# Tuning a nanobody against an RNA recognition motif protein

The target is an RNA recognition motif domain-containing protein from Candidatus Cyanaurora vandensis, or possibly one domain of it. The site spans a helix, an exposed strand and neighbouring loops.

Target: MSIRLYVGNLPEAVVRQELEDIFLPSDDIVSLKLITDRKTGKCRGFGFLTVTTDEAADQFIEKFNGHPFKEGSLRIELAQPKTVKPESLTPEVASATPAPTLAPRP

Starting nanobody: QVQLQESGGGLVQAGGSLRLSCAASERTSRFGKMGWFRQAPGREREFLAQILIKLGTTYYAESVKDRTTISRDNAKNTVYLEMNNLNADDTGIYFCAAQSIFYSSYSDDFPYWGQGTQVTVSS

The two are predicted to dock like this:
Amino acid sequence: MSIRLYVGNLPEAVVRQELEDIFLPSDDIVSLKLITDRKTGKCRGFGFLTVTTDEAADQFIEKFNGHPFKEGSLRIELAQPKTVKPESLTPEVASATPAPTLAPRP
Amino acid sequence: QVQLQESGGGLVQAGGSLRLSCAASERTSRFGKMGWFRQAPGREREFLAQILIKLGTTYYAESVKDRTTISRDNAKNTVYLEMNNLNADDTGIYFCAAQSIFYSSYSDDFPYWGQGTQVTVSS
Repeated sequence: MSIRLYVGNLPEAVVRQELEDIFLPSDDIVSLKLITDRKTGKCRGFGFLTVTTDEAADQFIEKFNGHPFKEGSLRIELAQPKTVKPESLTPEVASATPAPTLAPRP
Repeated sequence: QVQLQESGGGLVQAGGSLRLSCAASERTSRFGKMGWFRQAPGREREFLAQILIKLGTTYYAESVKDRTTISRDNAKNTVYLEMNNLNADDTGIYFCAAQSIFYSSYSDDFPYWGQGTQVTVSS
């Protein structure tokens, strides 16, 4: 089973590579979703990290909650449960491009 | 820079099978999911299957799930598509696609695409 963590206190200017450098050494990461403003593309100050097990979640919180980052410190805690529908992963939503255009190099 | 390269396409007789490979230029552990799509001439791109790389969880389009398998070999940085009982409607260009393990809200589900491999089913 996988565990969802809240990752907060992220500056607006955070880039994916900075989070990768901190977190990618771990083998336990399923995904990290950075929450951004639709219009500007800038980070809204938080994201969600999914890890493989309860033990991994506890270790991530212990290791990274309060960890210095930029001009502040990371906030990492268990995320509130969300309702996960089976159809949330439906194939129809997986189509990201409405046009039939092939994208050999986007 | 991520590159995805499909192989294994070509001419197949109706009733036959295909096995496609997608090799990634980076370790598959850098992707959260990978998937397969296809496009016939004049039609919209169609989702076939996806796999969550770390967990191995698979999802299939309903129209092909009874004859399709997606799998991964992380040691080879490769994802596979196997499809049986082919017919003429399976003719088209087959694409591998991927999403990074780290992604932003409102980004495309699959921002990375291969150039595709042609599969032609003769009857």

Every structure and binding effect here is computed rather than measured. Numbering runs sequentially along each chain, without an antibody scheme.

At the start, the binder's CDR3 loop pairs its backbone with target L32 and L34, while CDR2 rests against target V30.

## 1. Positions 100 and 106

Problem: What do S100G and Y106R do in CDR3?

Solution: Computed binding drops sharply, leaving no reliable pose. S100 only grazes target E20, while Y106 lies against target R38. Arginine may repel R38 and glycine may loosen the loop, but neither is tested alone.

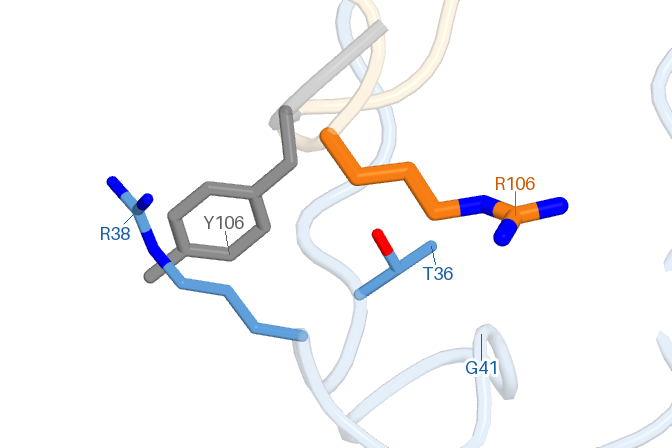
Y106R near target T36, R38 and G41, with the old side chain gray, the new one orange and the target's residues blue. In every panel, a dashed line is a polar contact in that particular model; the text follows the consensus of the predictions, so the two can differ.

## 2. Positions 54, 55 and 109

Problem: How do K54S and L55W in CDR2 fare with D109F in CDR3?

Solution: They are predicted to weaken binding greatly, and the placement becomes uncertain. K54 hydrogen-bonds to the target's D27 backbone and, with L55, covers target V30. Serine may fall short there, or tryptophan may crowd it.

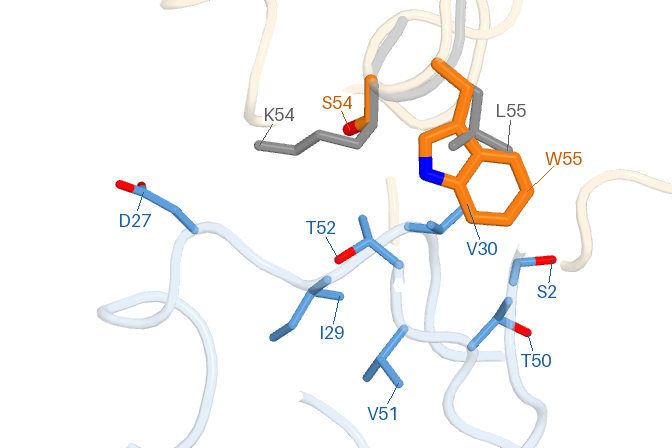
L55W and K54S, overlaid on the earlier pose, near target D27, V30 and T52.

## 3. Positions 105, 106 and 111

Problem: What follows from S105G, Y106W and P111F in CDR3?

Solution: Computed binding falls steeply, with no dependable pose. Glycine removes the hydroxyl S105 offers target T36. P111 has no steady contact, but proline may help shape the loop.

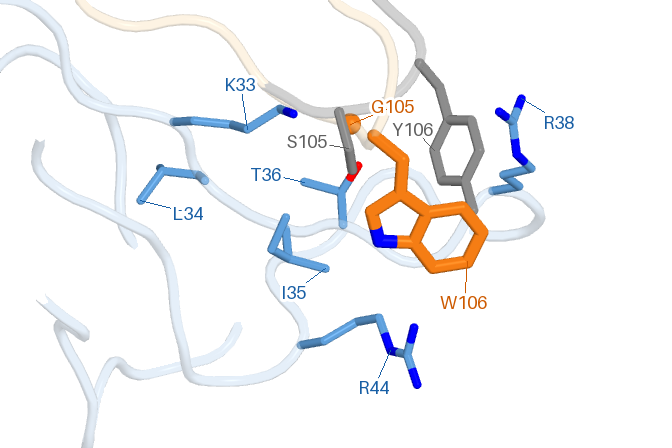
S105G and Y106W near target L34, T36 and R38.

## 4. Position 106

Problem: What does Y106W do alone?

Solution: Computed binding holds level, so the start stays. Tryptophan still lies against target R38 and hydrogen-bonds to the target's T36 backbone, while binder S105 loses a bond to T36. Round 3's loss therefore probably involves S105G or P111F.

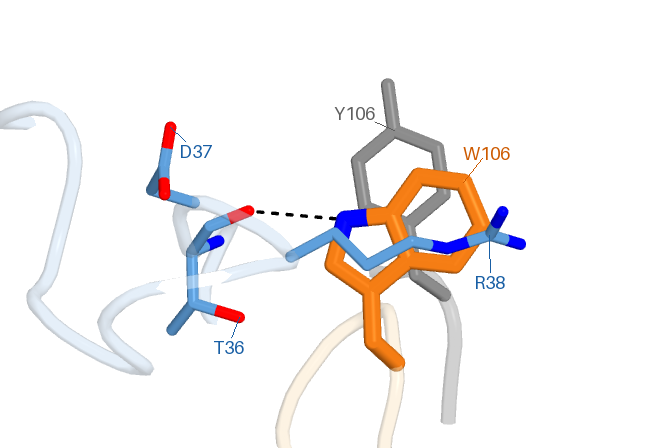
Y106W beside target T36, D37 and R38.

## 5. Positions 30, 104 and 108

Problem: How does R30V in CDR1 combine with S104Y and D108M in CDR3?

Solution: The trio is predicted to weaken binding severely, yielding no trustworthy pose. None of the original residues makes firm contact. S104 does skirt target R16, L34 and T36, where tyrosine may not fit.

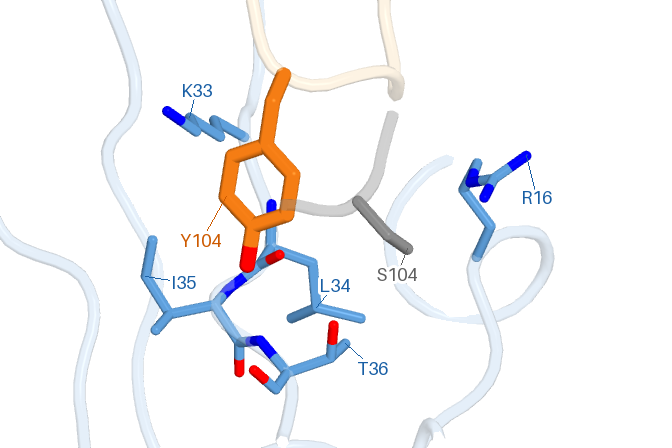
S104Y, overlaid on the earlier pose, near target R16, L34 and T36.

## 6. Positions 54, 103 and 105

Problem: What happens with K54N, Y103Q and S105L?

Solution: Computed binding goes far down, and the pose is unresolved. All three change interface residues: asparagine shortens the reach toward target D27, glutamine removes the ring against target L32 and K33, and leucine lacks a hydroxyl for target T36.

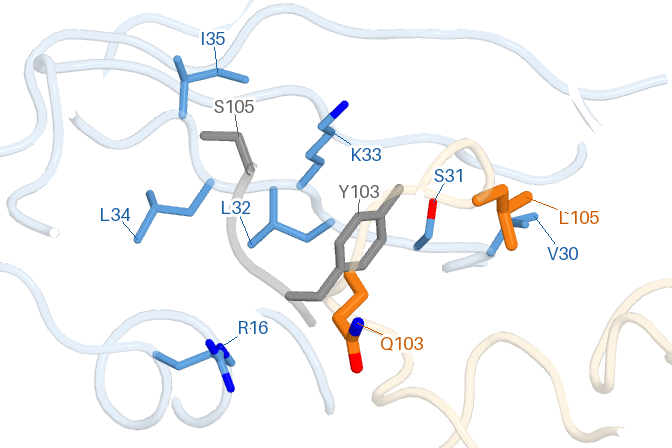
S105L and Y103Q, overlaid on the earlier pose, along target L32, K33 and L34.

## 7. Positions 104, 106 and 108

Problem: What do S104D, Y106D and D108Y bring to CDR3?

Solution: A large fall in computed binding, with no credible pose. Aspartate at 106 could in principle attract target R38. It may be too short, or the other edits may disturb the strand pairing.

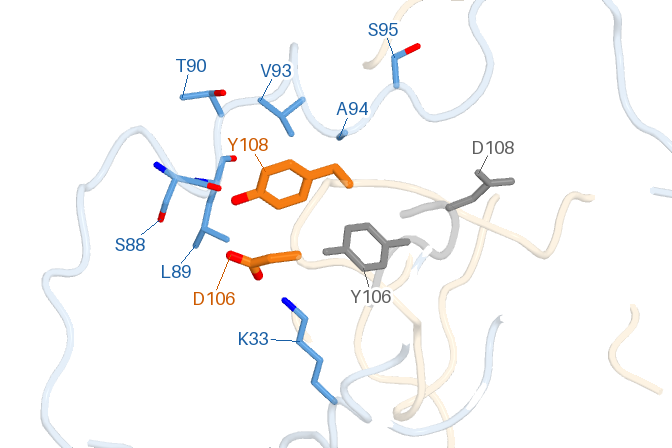
D108Y and Y106D, overlaid on the earlier pose, with target K33, L89 and V93.

## 8. Positions 102 and 103

Problem: How do F102W and Y103Q fare in CDR3?

Solution: They are predicted to weaken binding greatly, and no convincing pose emerges. F102 sits among target L19, F23, L24 and L32, a hydrophobic pocket that tryptophan may overfill. Losing the Y103 ring could also contribute.

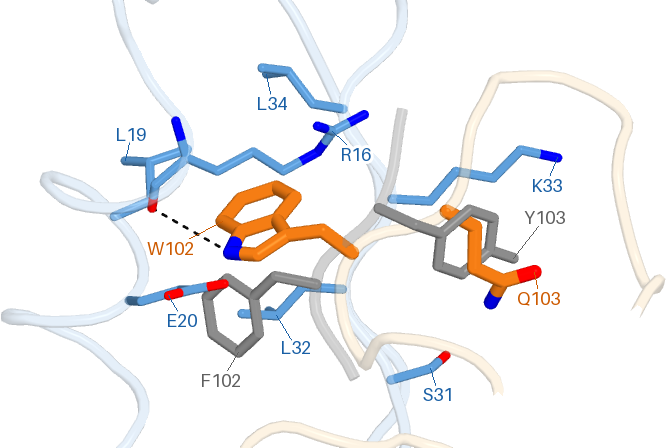
F102W and Y103Q near target L19, L32 and K33.

## 9. Positions 101, 102 and 109

Problem: What about I101L, F102I and D109E in CDR3?

Solution: Computed binding goes up, and all three carry forward. L101 keeps its backbone bond to target L32 and adds contact with target S31. I102 gives up target F23, L24 and a hydrogen bond to R16, but reaches L34. E109 merely brushes target T101. The branched side chains may sit more snugly along the strand.

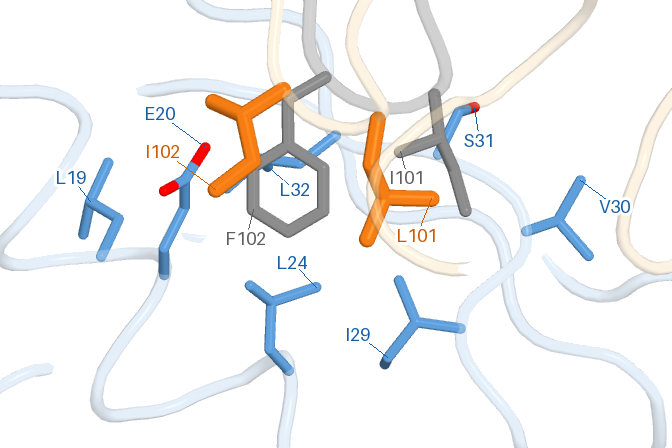
F102I and I101L among target L19, L24, S31 and L32.

## 10. Positions 102 and 109

Problem: What do I102W and E109Y do to the best design so far?

Solution: Computed binding plunges, and the placement is unreliable. Position 109 is peripheral, and tryptophan at 102 also featured in round 8, suggesting it is too bulky between target L19 and L32.

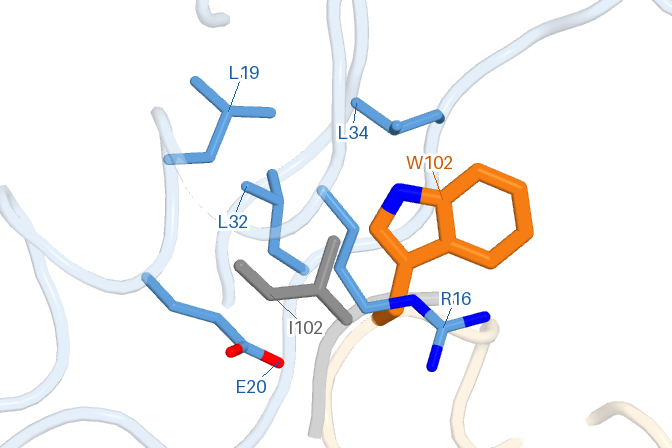
I102W, overlaid on the earlier pose, near target L19, L32 and L34.

## 11. Position 32

Problem: What does G32Y do in CDR1?

Solution: It is predicted to strengthen binding and is kept. Glycine scarcely reaches target V30, whereas tyrosine lies against both V30 and S31. Filling that gap apparently outweighs a lost hydrogen bond between binder S100 and target R16.

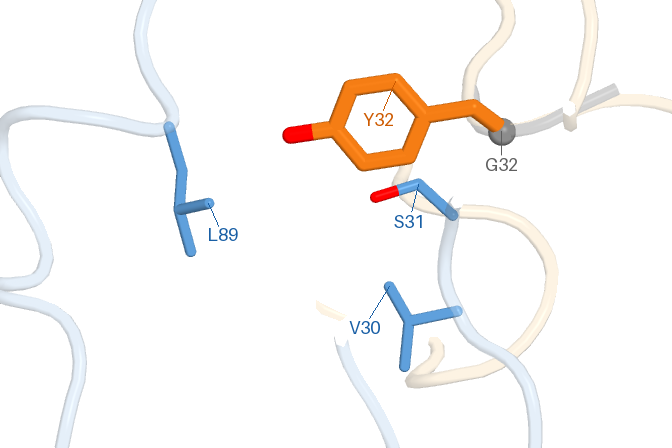
G32Y near target V30 and S31, with the old binder overlaid on the new pose.

## 12. Positions 30 and 55

Problem: How do R30K in CDR1 and L55V in CDR2 compare?

Solution: Computed binding is essentially unchanged, and neither is kept. Lysine still touches target L24 but loses the salt bridge R30 now makes with target E20. The shorter valine withdraws from target V30 and T52. Binder S100 regains its bond to target R16, perhaps compensating.

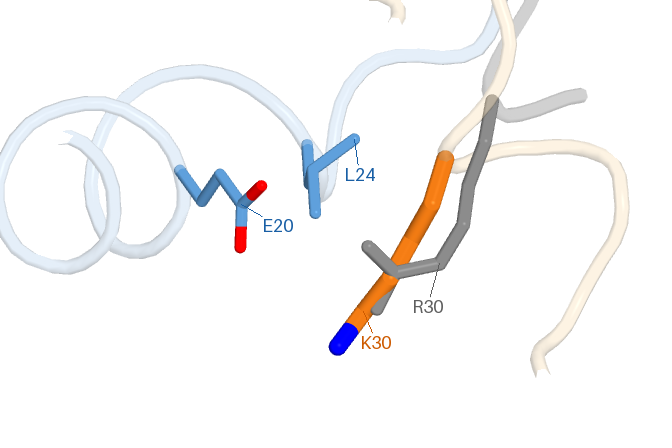
R30K beside target E20 and L24.

## 13. Positions 59 and 106

Problem: What comes of Y59F in CDR2 with Y106E in CDR3?

Solution: Computed binding rises, giving a new best design so far. F59 loses tyrosine's contact with target L89, while E106 forms a salt bridge with target R38. Binder S104 also gains a hydrogen bond to target T36 as S105 loses one. Charge pairing is the likeliest explanation, though it is not isolated.

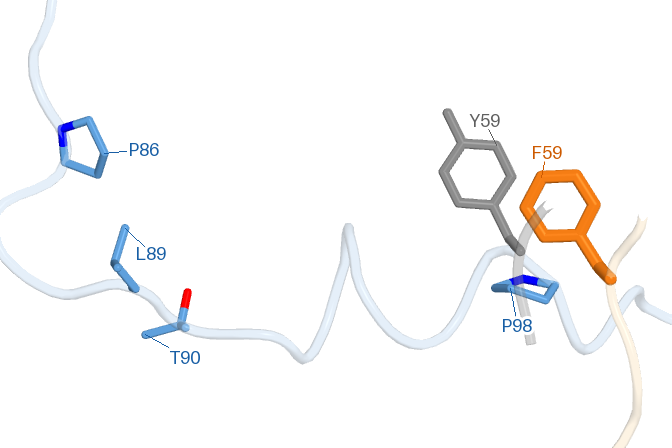
Y59F with target P86, L89 and P98.

## 14. Positions 55, 109 and 110

Problem: What is the effect of L55S, E109F and F110M?

Solution: They are predicted to weaken binding heavily, leaving the pose in doubt. Serine removes hydrophobic cover from target V30. E109 and F110 lack steady contacts, so any effect there may be indirect.

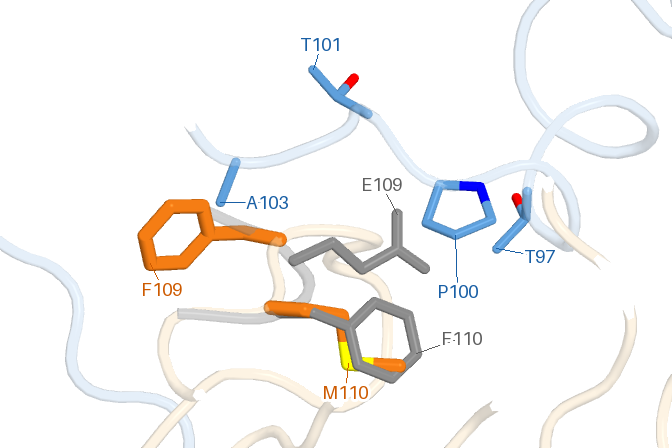
E109F and F110M, overlaid on the earlier pose, near target T97, P100 and T101.

## 15. Positions 101 and 109

Problem: What if L101I and E109D restore two starting residues?

Solution: Computed binding stays about level, so L101 and E109 remain. Isoleucine loses target S31 but keeps L24, I29, V30 and the L32 backbone bond. This hints that F102I mattered most in round 9.

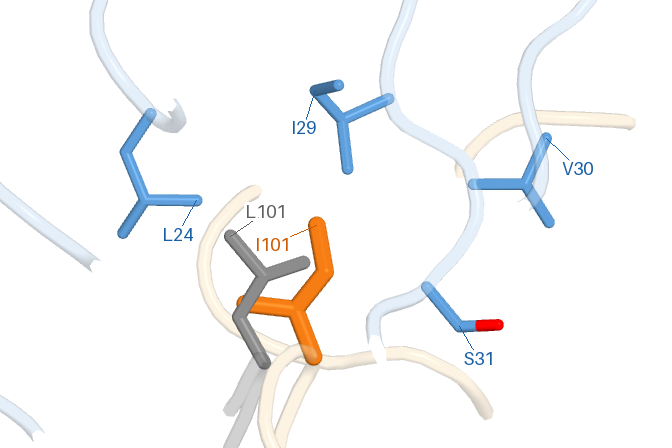
L101I against target L24, I29, V30 and S31.

## 16. Positions 30, 108 and 110

Problem: How does R30K fare with D108E and F110Y?

Solution: There is little change in computed binding, and none is adopted. K30 touches target L24 instead of pairing with E20. Positions 108 and 110 remain without steady contacts.

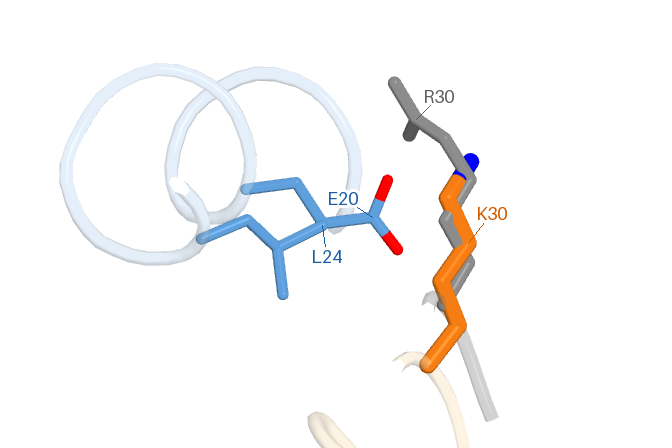
R30K near target E20 and L24.

## 17. Positions 101, 102 and 106

Problem: What if L101I, I102F and E106Y return CDR3 toward the start?

Solution: Computed binding goes down, so they are dropped. I101 loses its side-chain contacts, F102 trades target L34 for F23 and L24, and Y106 cannot form the salt bridge with target R38. Given round 15, positions 102 and 106 are the likelier causes.

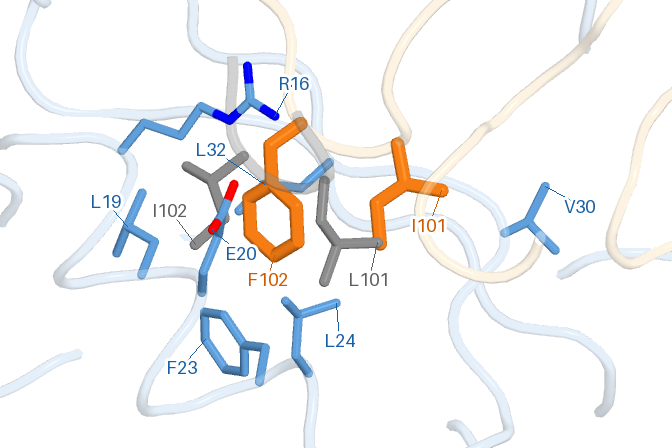
I102F and L101I among target L19, F23, L24 and L32.

## 18. Positions 30 and 59

Problem: What do R30M in CDR1 and F59M in CDR2 change?

Solution: Computed binding hardly moves, and neither carries forward. M30 rests on target L24, and M59 only grazes target T97. The salt bridge with target E20 again seems dispensable.

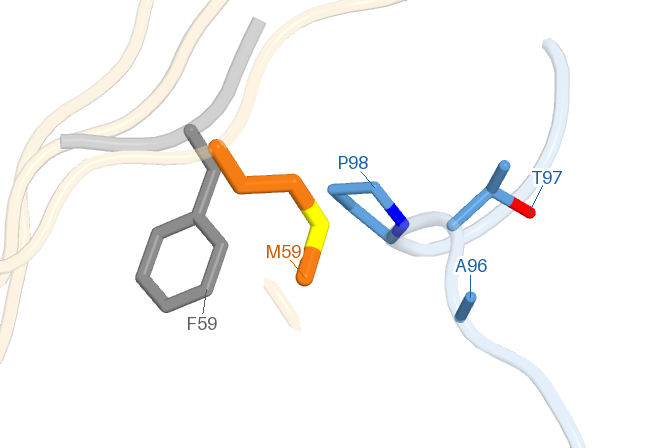
F59M near target A96, T97 and P98.

## What this target wants

The best design overall comes from round 13 and carries G32Y, Y59F, I101L, F102I, Y106E and D109E. It is predicted to bind far more strongly than the start, with a confidently modelled interface.

Final nanobody: QVQLQESGGGLVQAGGSLRLSCAASERTSRFYKMGWFRQAPGREREFLAQILIKLGTTFYAESVKDRTTISRDNAKNTVYLEMNNLNADDTGIYFCAAQSLIYSSESDEFPYWGQGTQVTVSS

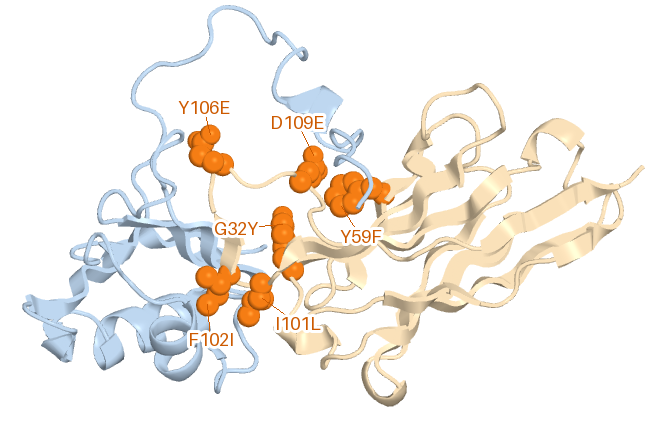
The final complex, target pale blue and binder pale orange, with side chains that differ from the start as orange spheres.

The predictions favor a CDR3 that pairs with target L32 and L34 through binder positions 101, 103 and 105. They favor leucine or isoleucine at 101, isoleucine at 102, and keeping Y103 and the small, polar S104 and S105. Glutamate at 106 complements target R38. Around target V30, they favor tyrosine at 32, lysine at 54 and an aliphatic residue at 55.

Binder positions 30 and 59 look tolerant, as do conservative swaps at 108 to 110. The predictions argue against tryptophan at 102, arginine or aspartate at 106, aromatics at 109, and replacing K54, Y103 or S105, though each warning comes from edits made in combination.